Client: The target is a Streptomyces ricin B lectin domain-containing protein, or possibly one domain of it: MTFTGRTAAVTAAAGALMLLTPSISHADSTSFVNWGSRKCLEIENSSSRNGARAQQWDCNGQDGAAWEWEWVGPGRQYWIRNAHNGKCLEVADSRRDNGAPVQLWDCSKTARGQLWLKPPAGSWEITNYGSGKALEVENSSTRNGARVQQWTWTGADGQKWY

The starting minibinder is: MLKKLTKQQLIDLVKSMKGELSDKAIKFTVQMVEENKKESFTLSEIGDIKSLAYDAFIKDLKENGEEITEEVEEDFIEQLRLITKAAKKAIRAQ

Predicted structure:
């Protein structure tokens, strides 16, 4: 049985189960699990197209939900890159308004909507550097396919990721 | 399973980049790795080290009365970005 996504240290192998080890396909891949829904941040259909929408979906180890933090600048400025296609998670068009959608796009150091503040240990807020707004699942939805967007931090469960 | 570089592997990698990195970029990055309590680092944890190295660089300029210009800062930041590329290659080669 293969486990996908981040695993807490308390997990122990059950009697009839052993870890299956698929070959590791990327160096520092992780998943982002929404606190409100327990679902993963993904790009719809694991698309590699510029403009493909970000959403949440059950954590199935899909390529579209495999991410890595890549340092871009001081003050915890990072890209969030898809581990398989190398493109960046961004707020569309570097918009600064609440409700602006999050999507996949070719990485550019000048696109401020592609810069995210990596939270310090013990914190769950992922903040867009360009707008100051939090990455969130719209309305703290718990359904598969719910859109991911930016919104002013309110502390809602849909704005927290681990 | 996340891949990591050990403290020594990261130090050796950064030192091997002489000619690509300035002496200060090597100095402050190695210092921050050596002072870190962790014995191994994921790619994102290496990013945290680079942020600390940047802070050390800025502190050094201030302590020596040197002017901190946008050009000086950006040049140092670009050197730290080279470490990301090298670290990805090193992790992938494992």
């Amino acid at each position: 049985m293969t486990f996908t996504g981040r695993t807490a240290a308390v997990t122990a192998a059950a009697g009839a189960l052993m870890l299956l080890t698929p070959s590791i396909s990327h160096a520092d891949s992780t998943s982002f699990v929404n606190w409100g829904s327990r679902k993963c941040l993904e790009i719809e259909n694991s698309s590699s197209r510029n403009g493909a929408r970000a959403q949440q979906w059950d954590c199935n180890g899909q390529d579209g939900a495999a991410w890595e933090w890549e340092w871009v600048g001081p003050g915890r400025q990072y890209w969030i890159r898809n581990a398989h296609n190398g493109k960046c998670l961004e707020v569309a068009d570097s918009r600064r308004d609440n409700g602006a959608p999050v999507q996949l796009w070719d990485c550019s150091k000048t696109a401020r909507g592609q810069l995210w503040l990596k939270p310090p240990a013990g914190s769950w807020e992922i903040t867009n550097y360009g707008s100051g707004k939090a990455l969130e699942v719209e309305n703290s939805s718990t359904r598969n396919g719910a859109r991911v967007q930016q919104w002013t931090w309110t502390g809602a469960d849909g704005q927290k990721w681990y | 399973m996340l891949k990591k570089l050990t403290k020594q592997q990261l130090i050796d990698l950064v030192k091997s980049m002489k000619g690509e990195l300035s002496d200060k970029a090597i100095k402050f990055t190695v210092q921050m790795v050596e002072e870190n309590k962790k014995e191994s680092f994921t790619l994102s944890e290496i990013g945290d080290i680079k942020s600390l190295a940047y802070d050390a660089f800025i502190k050094d300029l201030k302590e020596n009365g040197e002017e901190i210009t946008e050009e000086v800062e950006e040049d140092f930041i670009e050197q730290l970005r080279l470490i990301t590329k090298a670290a990805k290659k090193a992790i992938r080669a494992q």

Consultant: The structures are modeled, so every effect on binding is a prediction, not a measurement.

Client: In what direction, if any, would the binder substitutions L43Y and R81I move binding?

Consultant: Sharply downward, by prediction. In the starting design, our template, L43 touches target D28, while binder R81 rests against target W71 and K109 and hydrogen-bonds to the V72 backbone. Isoleucine's side chain cannot make that bond, which may contribute, but the mutant has no reliable placement to inspect.

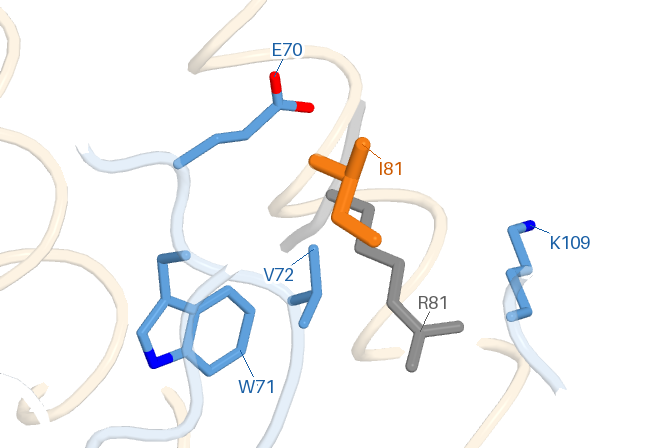
R81I near target W71, V72 and K109, with the old side chain gray, the new one orange and target residues blue. Each close-up shows one of several predicted models, with close polar atoms joined by dashes; the text goes by what most predictions agree on, which may be fewer bonds.

Client: Predict the direction in which L2E with S51D shifts affinity.

Consultant: Downward; affinity likely drops steeply. Template L2 lies against target D28 and S29, and S51 hydrogen-bonds to target W71. Losing leucine's contact and putting an acid beside D28 could hurt, though without a dependable model neither substitution can be singled out.

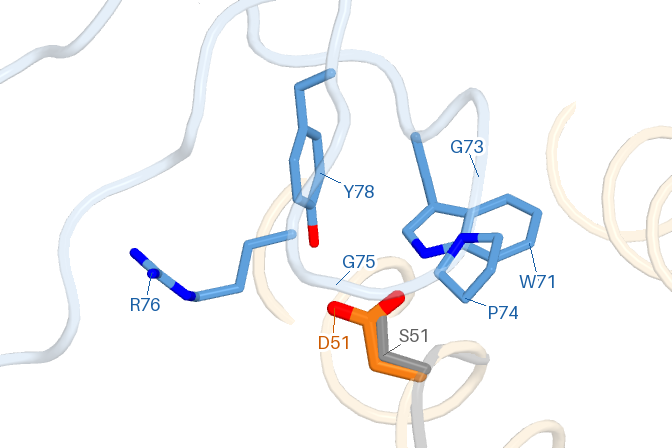
S51D overlaid on the template's pose, near target W71, P74, G75 and R76.

Client: Is binding worse or better with D48F and K88G?

Consultant: Much worse, as modeled, and the docking is uncertain. Binder D48 hydrogen-bonds to target Y78 and forms a salt bridge with K118, while binder K88 pairs with target E68 and E70. Both replacements are uncharged, so lost salt bridges are a plausible cause.

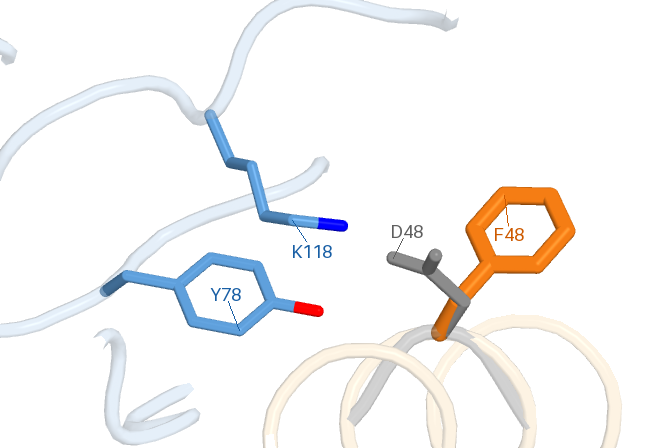
D48F overlaid on the template's pose, beside target Y78 and K118.

Client: Which way would M1L, T42H and K88H move binding?

Consultant: Far downward, in a prediction that settles on no clear pose. Binder M1 has no lasting contact, and T42 only grazes target D28. That makes K88H the suspect, since histidine is shorter and mostly neutral, a poor partner for the target's glutamates.

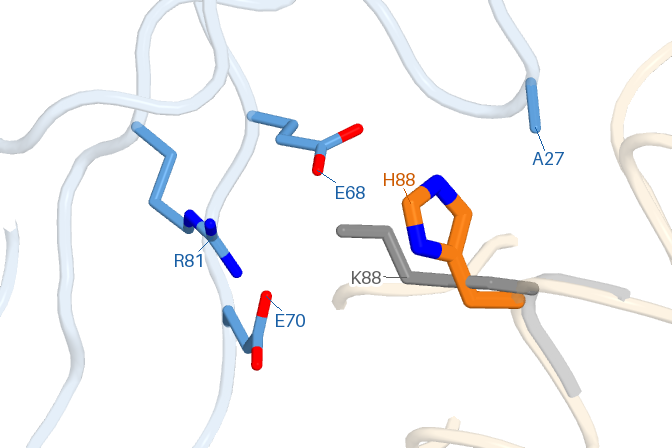
K88H overlaid on the template's pose, near target E68, E70 and R81.

Client: Predict the shift in affinity with K3V and R81F.

Consultant: Downward; affinity likely drops. Binder K3 touches target A27 and bonds to it backbone to backbone, which valine could in principle preserve. Phenylalanine cannot replace arginine's hydrogen bond to target V72, perhaps the greater loss, but the mutant's placement is too doubtful to tell.

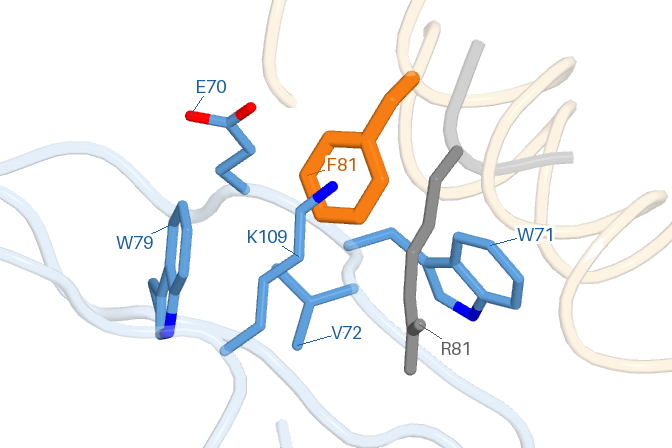
R81F near target W71, V72 and K109.

Client: Is binding worse or better with L2R, L43A and S44L?

Consultant: Predicted to be far worse, with no trustworthy arrangement. All three binder positions contact target D28, and S44 also fits against target W69 and K118. Leucine may crowd that small serine's site, while the other substitutions remove existing leucine contacts.

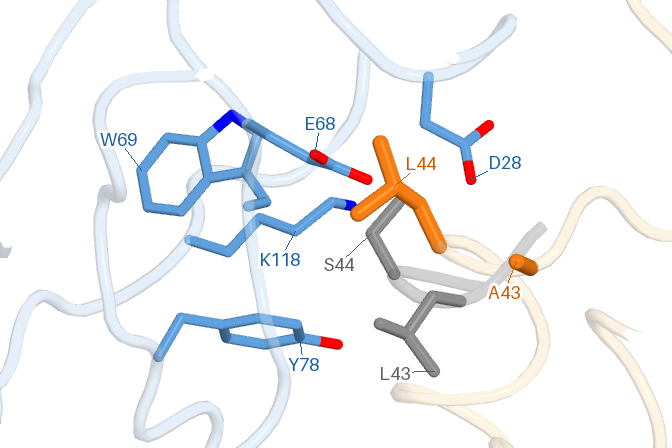
S44L and L43A near target D28, W69 and K118.

Client: In what direction would G47D, S51D and R81Q move binding?

Consultant: Upward, by prediction, making this the template. The binder shifts position. G47's backbone bonds to target W71 and Y78 give way to D47 touching both rings and hydrogen-bonding to Y78. D51 keeps serine's bond to target W71 and adds contact with P74 and a bond to the R76 backbone. Q81 bonds to the target backbone at W71 instead of V72. Binder D48 trades its Y78 bonds for a salt bridge with target R76, and L43 stops resting against target D28.

The substitutions share the credit, but S51D is evidently acceptable here, which casts suspicion on L2E in the earlier pair.

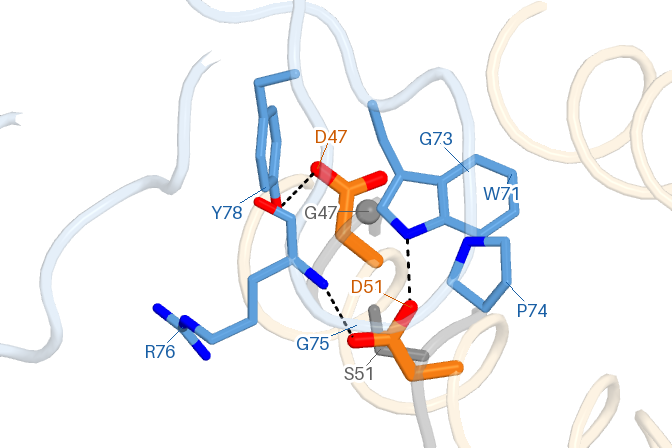
S51D and G47D near target W71, P74, R76 and Y78.

Client: Predict how K50M, Q81R and I91L shift affinity.

Consultant: Upward; affinity likely rises greatly, and all three enter the template. M50 lies against target W71 as lysine did, and an uncharged chain may suit that ring better. Restored binder R81 touches target W71 and V72 and regains the V72 backbone bond, despite the nearby positive K109. Position 91 makes no persistent contact before or after. Binder K88 and R92 also gain salt bridges with target E68, so the improvement may have several sources.

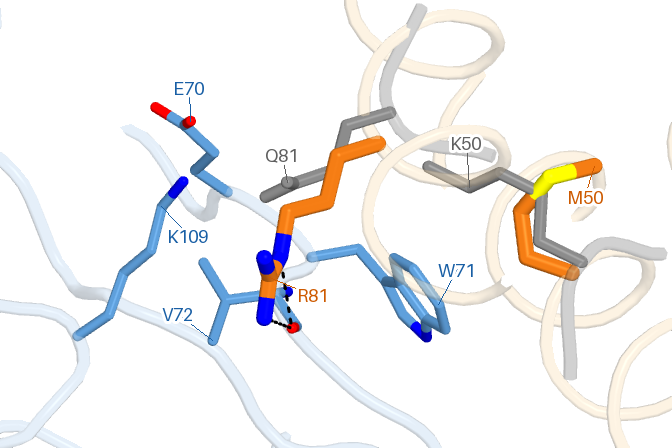
Q81R and K50M near target W71, V72 and K109.

Client: Is binding worse or better with E78D, L80I and R81F?

Consultant: Much worse, computationally, and no pose is convincing. Template E78 forms a salt bridge with target K109, which the shorter aspartate may struggle to reach. Isoleucine reshapes L80's contact with target W71, and phenylalanine again removes the side chain that bonds to target V72. Any of these could contribute.

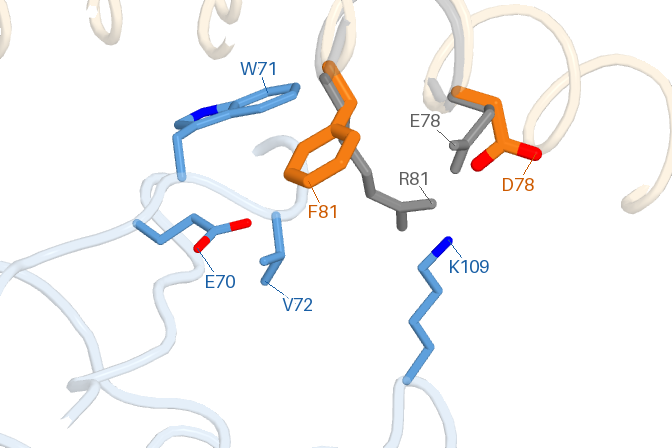
R81F and E78D overlaid on the template's pose, near target W71, V72 and K109.

Client: Where would Y54R and L80A move binding?

Consultant: Steeply downward, as predicted, with the binder's position unresolved. Its Y54 covers target P74, and its L80 meets target W71. Trading an aromatic ring for a charge and trimming leucine to a methyl group probably strips away hydrophobic contact.

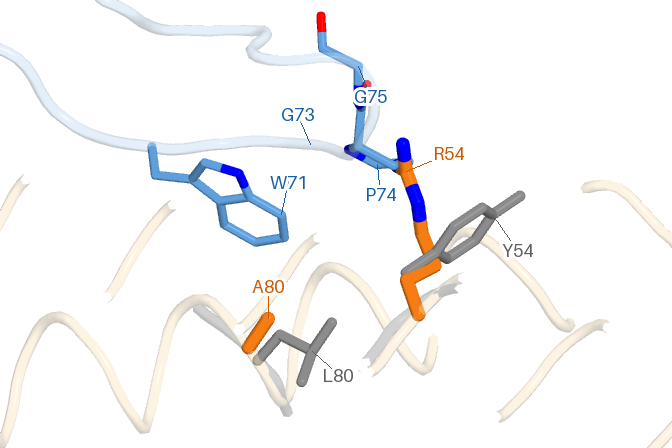
Y54R and L80A overlaid on the template's pose, near target W71 and P74.

Client: Predict the effect of T84S and K88R on affinity.

Consultant: Upward; affinity likely rises, and the template takes both. Binder position 84 only brushes target W71 either way. R88 keeps lysine's salt bridge with target E68, adds one with D28 and bonds to the W69 backbone. Arginine's broad charged tip can serve several partners, making it the likelier contributor. Elsewhere, binder D51 gains a bond to the target's G75 backbone, while D47 loses its bond to target Y78.

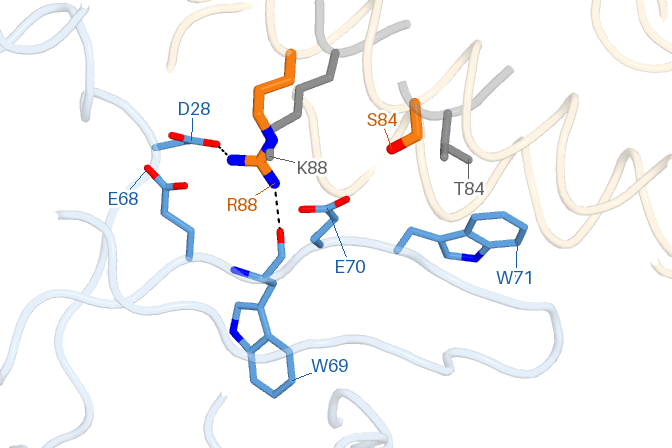
K88R and T84S near target D28, E68, W69 and W71.

Client: Is binding worse or better with D47G and S84T?

Consultant: Better, as modeled, so both reversions join the template. The binder shifts again. G47 replaces aspartate's contacts with target W71 and Y78 with a backbone bond to Y78, and T84 settles against target E70. Binder L2 regains target D28 and S29, and S44 regains target W69. Binder D51 loses contact with target P74, and R88 loses its W69 bond. Glycine may let the helix sit closer, though its share is not isolated.

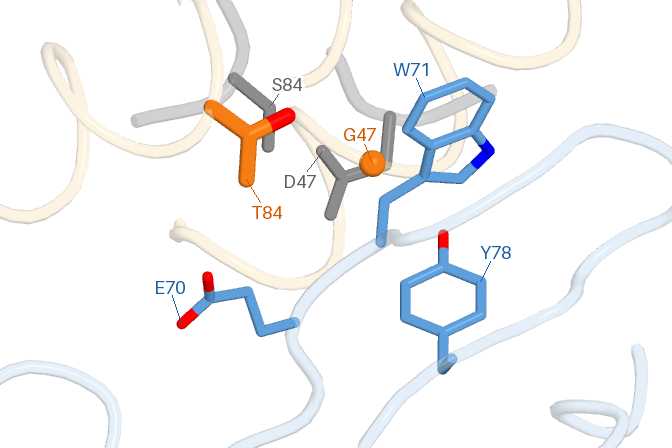
D47G and S84T near target E70, W71 and Y78.

Client: In what direction would K3H, G47M and D51F move binding?

Consultant: Far downward, by prediction, leaving no credible complex. Binder K3 touches target A27, G47 bonds to target Y78, and D51 bonds to target W71 and the G75 and R76 backbones. Phenylalanine cannot supply aspartate's hydrogen bonds, and methionine may be too long where glycine and aspartate both fit.

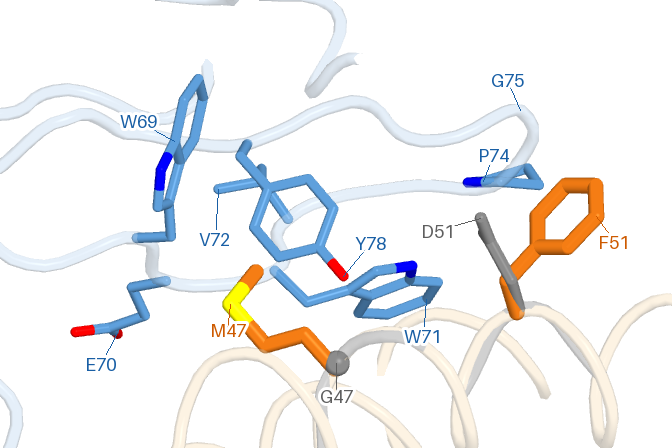
D51F and G47M overlaid on the template's pose, near target W71, G75 and Y78.

Client: Predict the shift with T42V, L80K and R88E.

Consultant: Downward; affinity likely plunges, and the pose is unreliable. Binder T42 has no stable contact, but L80 touches target W71, and R88 now pairs with target E70. Lysine brings charge into a hydrophobic contact. Glutamate probably turns attraction to E70 into repulsion, although the target's own R81 is nearby.

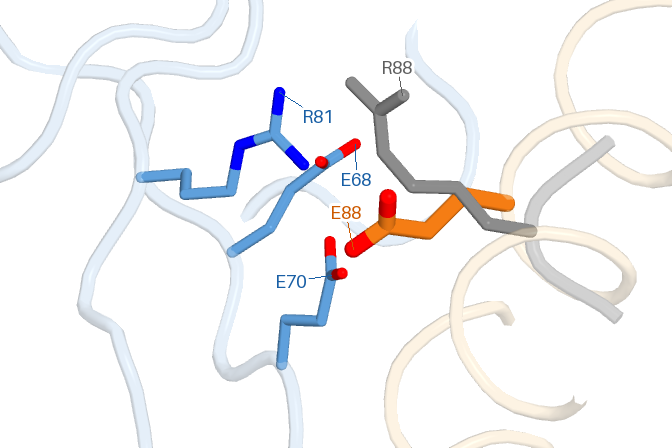
R88E overlaid on the template's pose, near target E68, E70 and R81.

Client: Is binding worse or better with M1Q, R81S and R92Y?

Consultant: Worse, as computed, so the template stands. Q1 skims target H26 and A27, where methionine had no steady contact. S81 hydrogen-bonds to target K109 but gives up arginine's contacts with W71 and V72. Y92 reduces a salt bridge with target E68 to a hydrogen bond. Binder D51 gains contact with target P74 and G75, apparently too little to compensate.

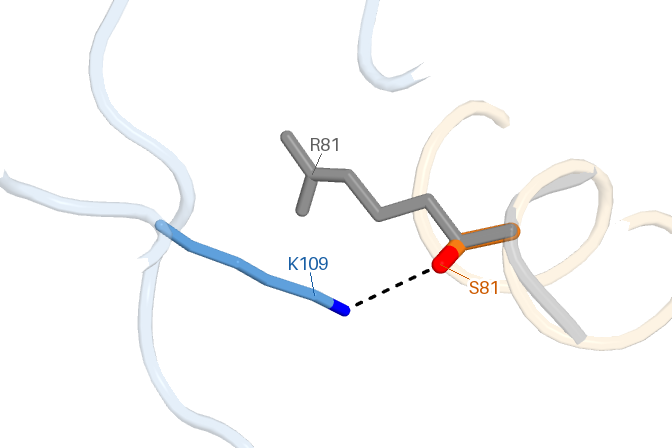
R81S beside target K109, with the old binder overlaid on the new pose.

Client: Which design is best overall?

Consultant: The template reached with D47G and S84T. It differs from the start by K50M, S51D, K88R and I91L, and is predicted to bind far better, with a confidently modeled interface. Its sequence is: MLKKLTKQQLIDLVKSMKGELSDKAIKFTVQMVEENKKESFTLSEIGDIMDLAYDAFIKDLKENGEEITEEVEEDFIEQLRLITKAARKALRAQ

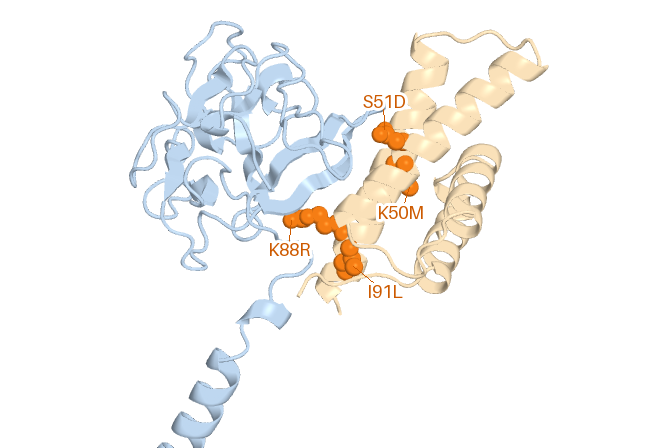
The final complex, with the target pale blue, the binder pale orange and side chains that differ from the start as orange spheres.

Client: What does this target want from a binder?

Consultant: The predictions favor hydrophobic cover for target W71 and P74, supplied by binder M50, Y54, I77 and L80. They favor arginine at binder position 81, lying along target W71 and bonding to the V72 backbone, and aspartate at 51, bonding to target W71 and the G75 and R76 backbones.

Around that center, they favor complementary charges: binder D48 for target R76 and K118, E78 for target K109, and R88 and R92 for target E70 and E68. Small residues at binder positions 44 and 47 suit the surface near target W69 and Y78, and leucine at 2 suits target D28 and S29.

They disfavor long or bulky hydrophobic side chains at binder positions 44, 47, 48 and 51, hydrophobic residues or serine at 81, loss of positive charge at 88, and replacement of L2, Y54 or L80. Because substitutions always come in groups, each single-position preference remains an inference.